# Minibinder variants against tubulin-specific chaperone A

The target is tubulin-specific chaperone A from Streptophytina.

Target sequence: MSDVKSLKLRAGICKRLLKELKSYETEVEKDAARVEEMKASGADSHDIKQQENVLAESRMMVPDCRKRLEAAYYDLESTVDGARDDTALVDTSEFKEALEILAEASQVVG

Starting binder sequence: PLEGFQKAFEAFKKEAEESAKIKDPKIRKKALLKVYEKLAKLHMKALKFADEDPGIKALVKKIEKVVKKVEEKIAEAAYDAEEEAKQ

Folding the sequences together gives this model.
């Protein structure tokens, strides 16, 4: 795998996992709001419990996705570090995109 | 619950292997994303039991390896789709 292709692939994994994390966080918010709406409207207790199970499942996906993103982040960071002194690589759009993705991911990974 | 988790994992692993063979990279990417979600959900369900069942703990590690491979294949399918679109 060429160094440019490796940068592109690893950045792509990070970018997709960032998108998935945001999607799971949004799903949690929607599921939680639905539970509260059902309680406020006096919905059947069995239906509320089913929705609470849906919420619990979506809540679990967030930390799992964050762990996968963290692993992908360190893989990308390592690849960028290896390329840092290569003038043929640092001027590529792939390298610049990898830096942007690292910056975004670092805010969420910590 | 090991038996159920193992059966689901083997089914999803086979689905991932078949999805990776799809010739059209856009269709391959979509198929791989679908099975990736199934594997991610199975992983989280199995994790709940991993501390109490060594067999499930071992299975969790196998799931993690396959998830990582599927992530790489999704990225490759996306790359192939971009290259195809340039032609």
């Amino acid at each position: 795998m060429s160094d440019v292709k490796s940068l592109k692939l690893r950045a792509g994994i990070c970018k997709r996992l960032l998108k998935e994390l945001k999607s799971y966080e949004t799903e949690v918010e929607k599921d939680a709001a639905r539970v509260e709406e059902m309680k406020a409207s006096g919905a059947d207790s069995h239906d509320i419990k089913q929705q609470e199970n849906v919420l619990a499942e979506s809540r679990m996906m967030v930390p799992d996705c964050r762990k996968r993103l963290e692993a992908a982040y360190y893989d990308l960071e390592s690849t960028v570090d290896g390329a840092r002194d290569d003038t043929a690589l640092v001027d590529t759009s792939e390298f610049k995109e990898a830096l942007e993705i690292l910056a975004e991911a670092s805010q969420v990974v910590g | 619950p090991l038996e159920g988790f193992q059966k689901a994992f083997e089914a999803f692993k086979k689905e991932a292997e078949e999805s990776a063979k799809i010739k059209d990279p856009k269709i391959r990417k979509k198929a791989l994303l679908k099975v990736y979600e199934k594997l991610a959900k199975l992983h989280m369900k199995a994790l709940k039991f991993a501390d109490e069942d060594p067999g499930i703990k071992a299975l969790v590690k196998k799931i993690e390896k396959v998830v990582k491979k599927v992530e790489e294949k999704i990225a490759e399918a996306a790359y192939d789709a971009e290259e195809e679109a340039k032609q």

All structures and outcomes here are computational, so a prediction, not an assay, decides each comparison.

## Binder helix 3 opposite target I13 and K8

The first variant is E72->K; predicted binding falls far below that of the starting design, which remains the incumbent. Binder E72, on helix 3, only grazes target I13, and with lysine there the complex cannot be modelled reliably. So slight a contact does not explain the loss, though a positive charge may be unwelcome near a target stretch bearing K5, K8 and R16.

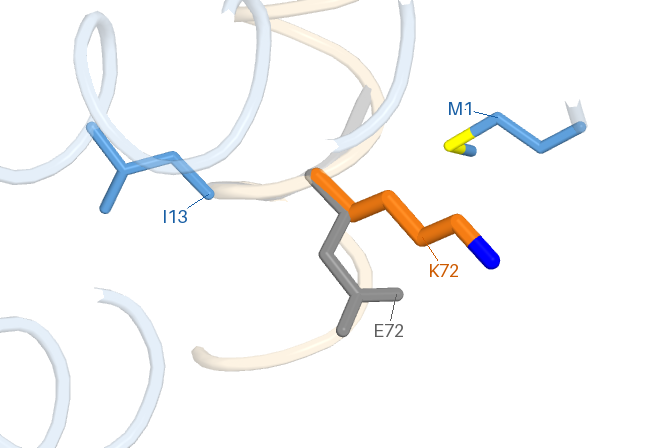
E72->K is laid onto the earlier design's pose near target M1 and I13, with the old side chain gray, the new one orange and target residues blue. Throughout, dashed lines are the polar contacts of just the one model drawn; the text follows the consensus of the predictions, so the two can differ.

The binder carrying E82->Q is predicted to underperform the incumbent by a wide margin. E82, late in helix 3, forms a salt bridge with target K8, while the variant has no dependable placement on the target. Glutamine keeps roughly the size and polarity of glutamate, which suggests that the negative charge is what matters.

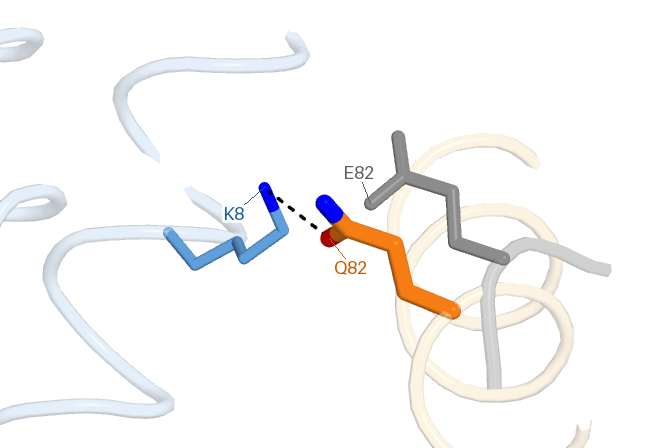
E82->Q is shown beside target K8.

In silico, the E82->L variant's affinity declines steeply relative to the incumbent. Leucine offers target K8 neither a charge nor a side-chain hydrogen bond, and no convincing complex emerges. A hydrophobic side chain is apparently no substitute for the salt bridge.

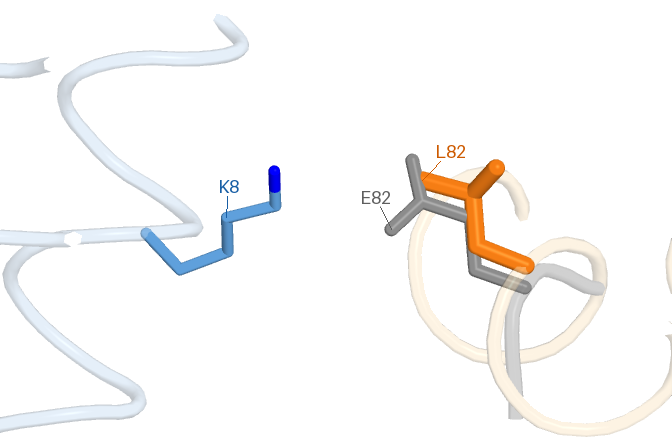
E82->L is overlaid on the earlier design's pose beside target K8.

## Contacts with target Y24 and the stretch from K5 to I13

With E37->V, the binder is expected to bind about as before, and the incumbent stays. E37, on helix 2, hydrogen-bonds to target Y24 but also lies near the like charge of target E20. Valine makes no lasting contact, and the hydrogen bond from binder H43 to target D64 disappears too. Relief from repulsion may offset the lost bonds.

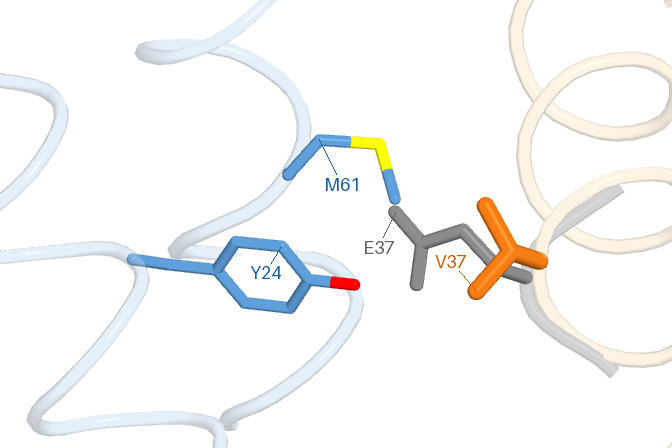
E37->V is shown with target Y24 and M61.

The next variant is Y79->F; predicted binding is diminished, and the edit is dropped. Either ring at this helix 3 position rests against target K5, K8 and L9, so the contacts do not account for the difference. The tyrosine hydroxyl may suit the polar surroundings of the lysines.

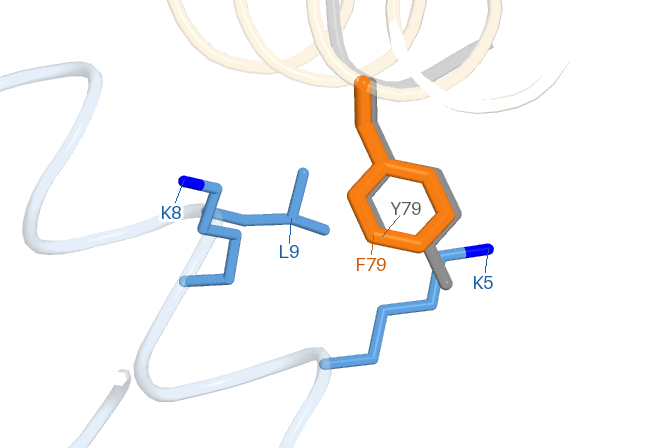
Y79->F is shown with target K5, K8 and L9.

Carrying E82->F, the binder falls far short of the incumbent in modelled binding. The salt bridge to target K8 is no longer possible, and the binder's position becomes uncertain. An aromatic ring can interact favorably with lysine, but here it seems unable to replace the carboxylate.

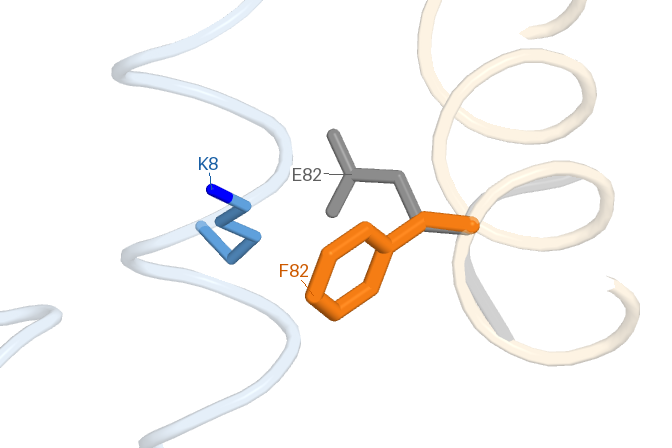
E82->F is laid onto the earlier design's pose next to target K8.

The computed affinity of the E82->R variant drops far below the incumbent's. Arginine puts a positive charge where glutamate pairs with target K8, and no trustworthy arrangement results. Repulsion may contribute, but the neutral replacements also fare badly, so loss of the acid is the simplest shared explanation.

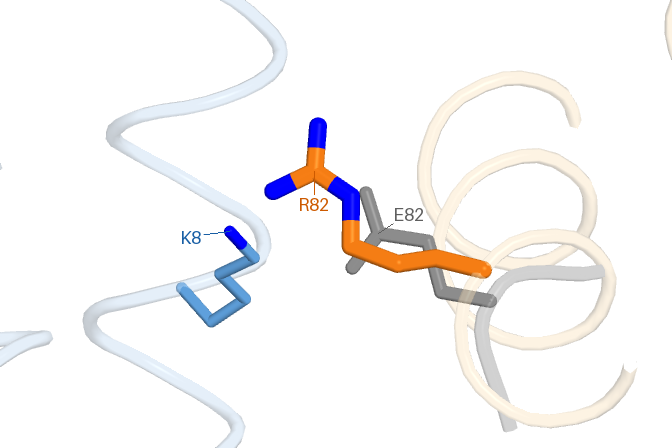
E82->R is superimposed on the earlier design's pose with target K8.

With A75->L, the binder is predicted to bind far less avidly. A75, on helix 3, sits against target L9 and I13, whereas the leucine variant cannot be placed with confidence. Although these neighbors are hydrophobic, the helices probably approach too closely to admit much more than a methyl group.

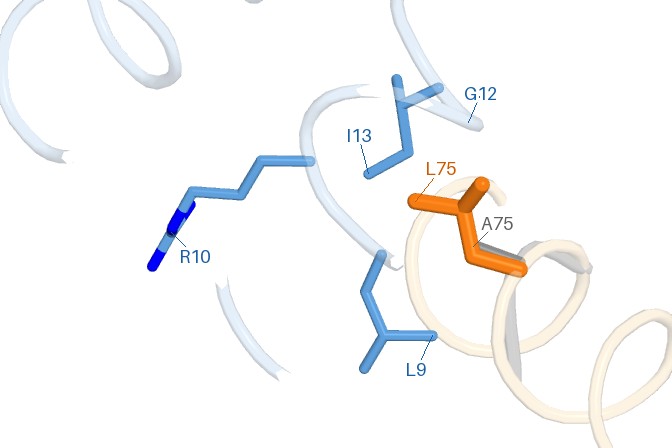
A75->L is laid onto the earlier design's pose among target L9, R10, G12 and I13.

The following variant is E76->F; modelled binding is greatly diminished, leaving the starting design as the incumbent. Binder E76 lies against target L9, and phenylalanine leaves the complex poorly defined. A ring might seem a good partner for leucine, but its bulk or the loss of negative charge on helix 3 could outweigh that.

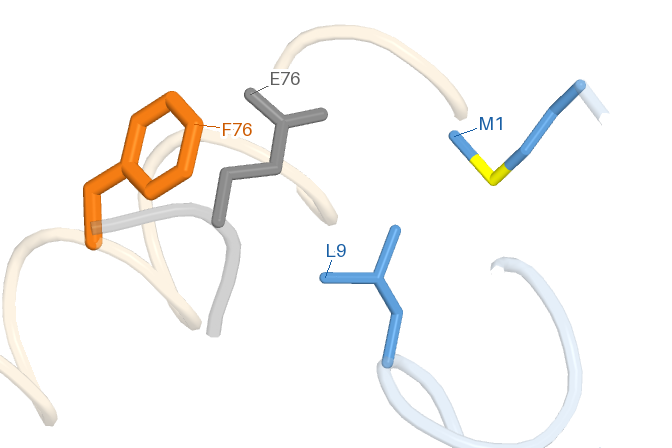
E76->F is shown with target M1 and L9.

## Binder helix 2 opposite target E57 to D64

The binder carrying K45->R outperforms the incumbent in predicted binding and takes its place. K45, on helix 2, only brushes target E57, and arginine holds no consistent target contact in this variant, so the contacts leave the gain unexplained. Arginine's longer reach toward the acidic E57 is one possible factor.

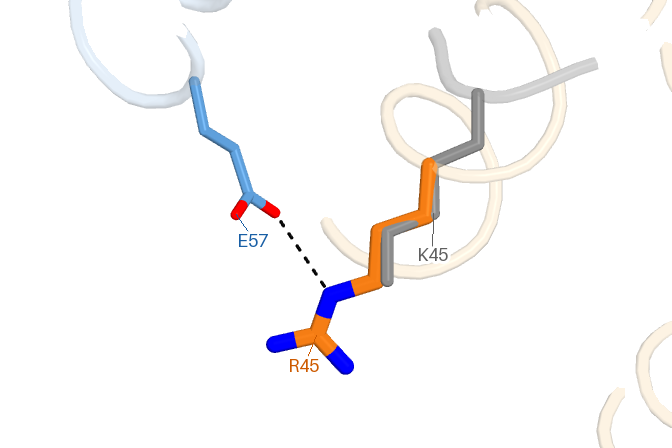
K45->R is shown near target E57.

In silico, adding M44->V improves affinity greatly over the incumbent, and K45->R + M44->V is carried forward. Valine touches the same target residues as the incumbent's methionine: M60, M61 and D64. Elsewhere on helix 2, E37 gains packing against target Y24, and K41 recovers the contact with target M61 seen in the starting design. The shorter, less flexible side chain may let the helix settle more snugly.

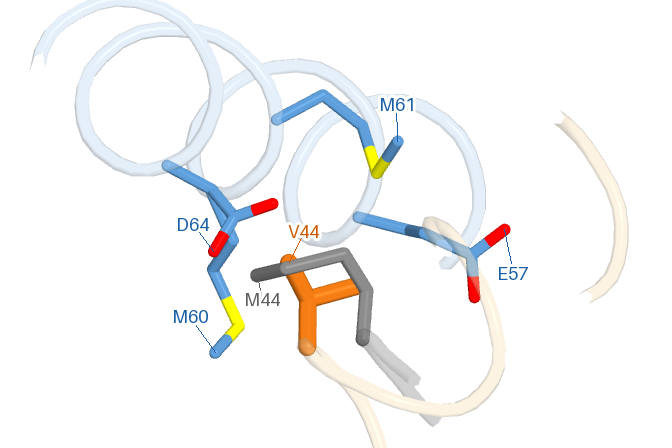
M44->V is shown with target E57, M60, M61 and D64.

## Around target R68, R16, M60 and D64

With E71->K, the binder is expected to bind far less avidly than the new incumbent. E71, on helix 3, forms a salt bridge with target R68, and the variant yields no reliable complex. A longer, positively charged side chain is plausibly a poor fit beside that arginine.

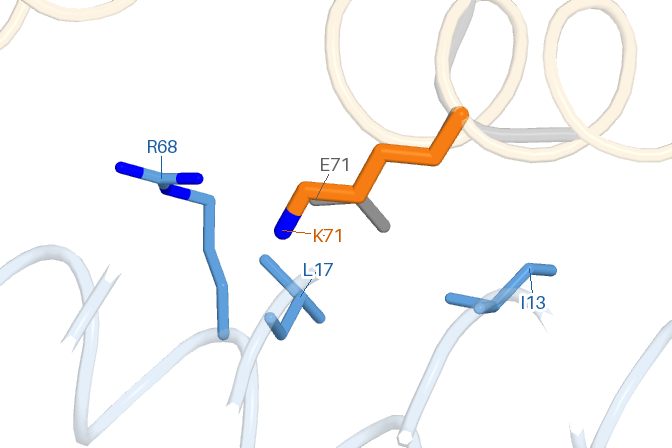
E71->K is overlaid on the earlier design's pose with target I13, L17 and R68.

The next variant is I74->R; predicted binding is sharply diminished. I74, on helix 3, leans against target R16, but with arginine the binding geometry is unresolved. Bringing two positively charged groups together is a likely cause, perhaps compounded by arginine's length.

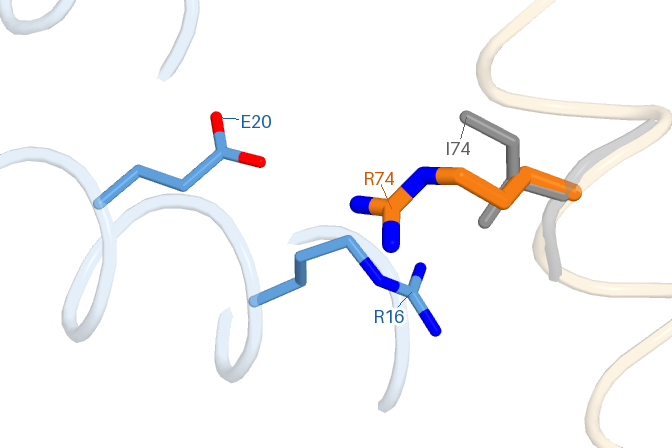
I74->R is laid onto the earlier design's pose near target R16 and E20.

Carrying K48->P, the binder roughly matches the incumbent in modelled binding, and the edit is not retained. Both lysine and proline at this helix 2 position contact target M60, which suggests that the contact needs hydrocarbon surface more than charge. Proline often disrupts helices, but it carries no evident cost here.

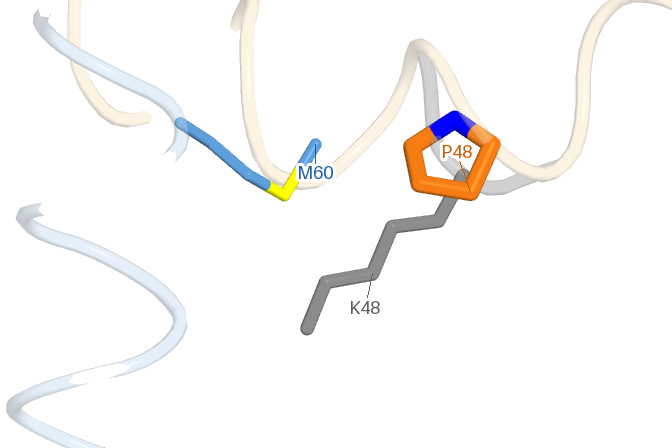
K48->P is shown beside target M60.

The E71->Y variant's computed affinity declines severely relative to the incumbent. Tyrosine cannot form the salt bridge to target R68, and the binder finds no well-defined seat. As with lysine, the edit both removes an acid and adds size, and either could be responsible.

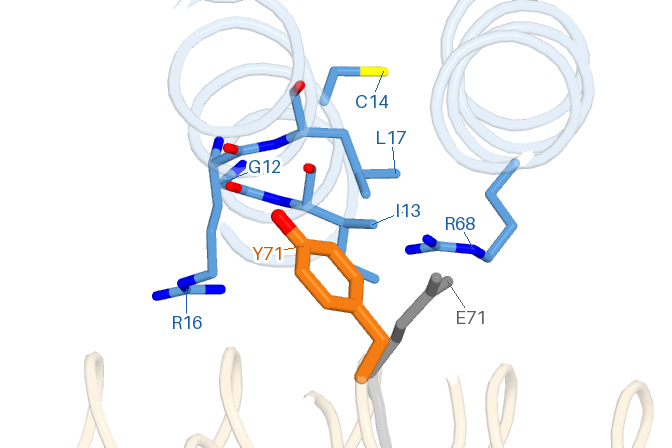
E71->Y is superimposed on the earlier design's pose among target G12, I13, C14, R16, L17 and R68.

With H43->Y, the binder is predicted to bind much less avidly. H43, on helix 2, hydrogen-bonds to target D64, while tyrosine merely presses against it. A larger ring may cover the carboxylate without satisfying it. The missing bond is probably not the whole reason, since the E37->V variant also loses it with little net effect.

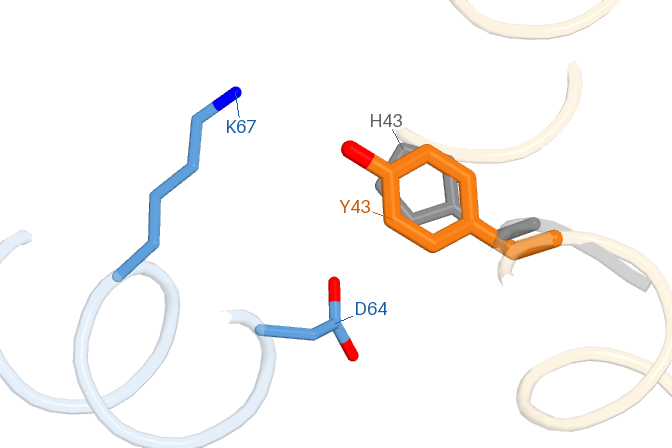
H43->Y is shown with target D64 and K67.

## Binder helix 3 along target L9, I13 and R16

Another variant is I74->Q; predicted binding is about preserved, and the incumbent stays. Glutamine exchanges packing against target R16 for a hydrogen bond to it. Binder E71 gains contact with target I13 but loses its salt bridge to target R68. Also gone are binder Y36's hydrogen bond to target E20 and binder E37's packing against target Y24. The changes appear to balance, implying that the E71 bridge can be spared in some settings.

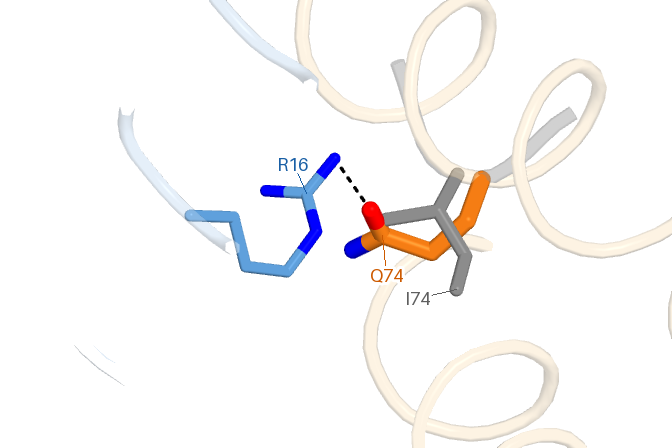
I74->Q is shown beside target R16.

The binder carrying A75->Q greatly underperforms the incumbent in predicted binding. Where alanine nestles against target L9 and I13, glutamine gives no credible bound arrangement. Polar glutamine and nonpolar leucine fare alike, which points to size as the likely constraint.

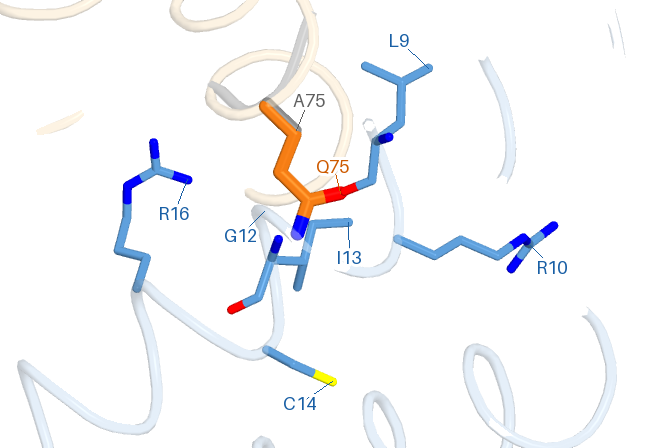
A75->Q is laid onto the earlier design's pose among target L9, R10, G12, I13, C14 and R16.

## The interface as a whole

The best design is K45->R + M44->V, which is predicted to bind far better than the starting design and has a confidently modelled interface.

Its sequence: PLEGFQKAFEAFKKEAEESAKIKDPKIRKKALLKVYEKLAKLHVRALKFADEDPGIKALVKKIEKVVKKVEEKIAEAAYDAEEEAKQ

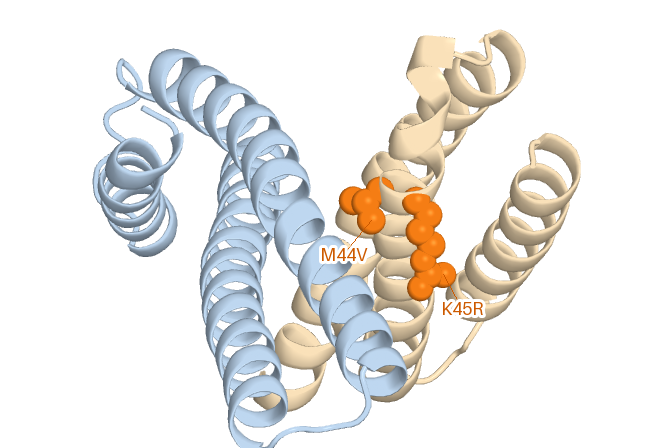
The whole final complex is shown with the target pale blue, the binder pale orange and the side chains changed by K45->R + M44->V as orange spheres.

On binder helix 2, the predictions favor compact valine over methionine at position 44, against target M60, M61 and D64. They prefer arginine to lysine at 45, where the final model shows a salt bridge to target E57, and histidine to tyrosine at 43, opposite target D64. Positions 37 and 48 look more permissive, each tolerating the one replacement tried. Binder Y36 hydrogen-bonds to target E20 and R68, and binder K41 lies against target M61, though no variant tests either position.

On helix 3, the predictions favor acidic side chains around a close-fitting patch. Binder E82 pairs with target K8 and binder E71 with target R68, and glutamate is also preferred at 72 and 76. The patch calls for a small residue, alanine, at 75 against target L9 and I13, and for tyrosine over phenylalanine at 79 against target K5, K8 and L9. Position 74 accepts uncharged isoleucine or glutamine beside target R16. Binder K68 adds an untested salt bridge to target D75.

The predictions argue against giving up the acid at binder position 82, placing positive charge at 71, 72 or 74, enlarging 75, or introducing large aromatic rings at 43, 71 or 76.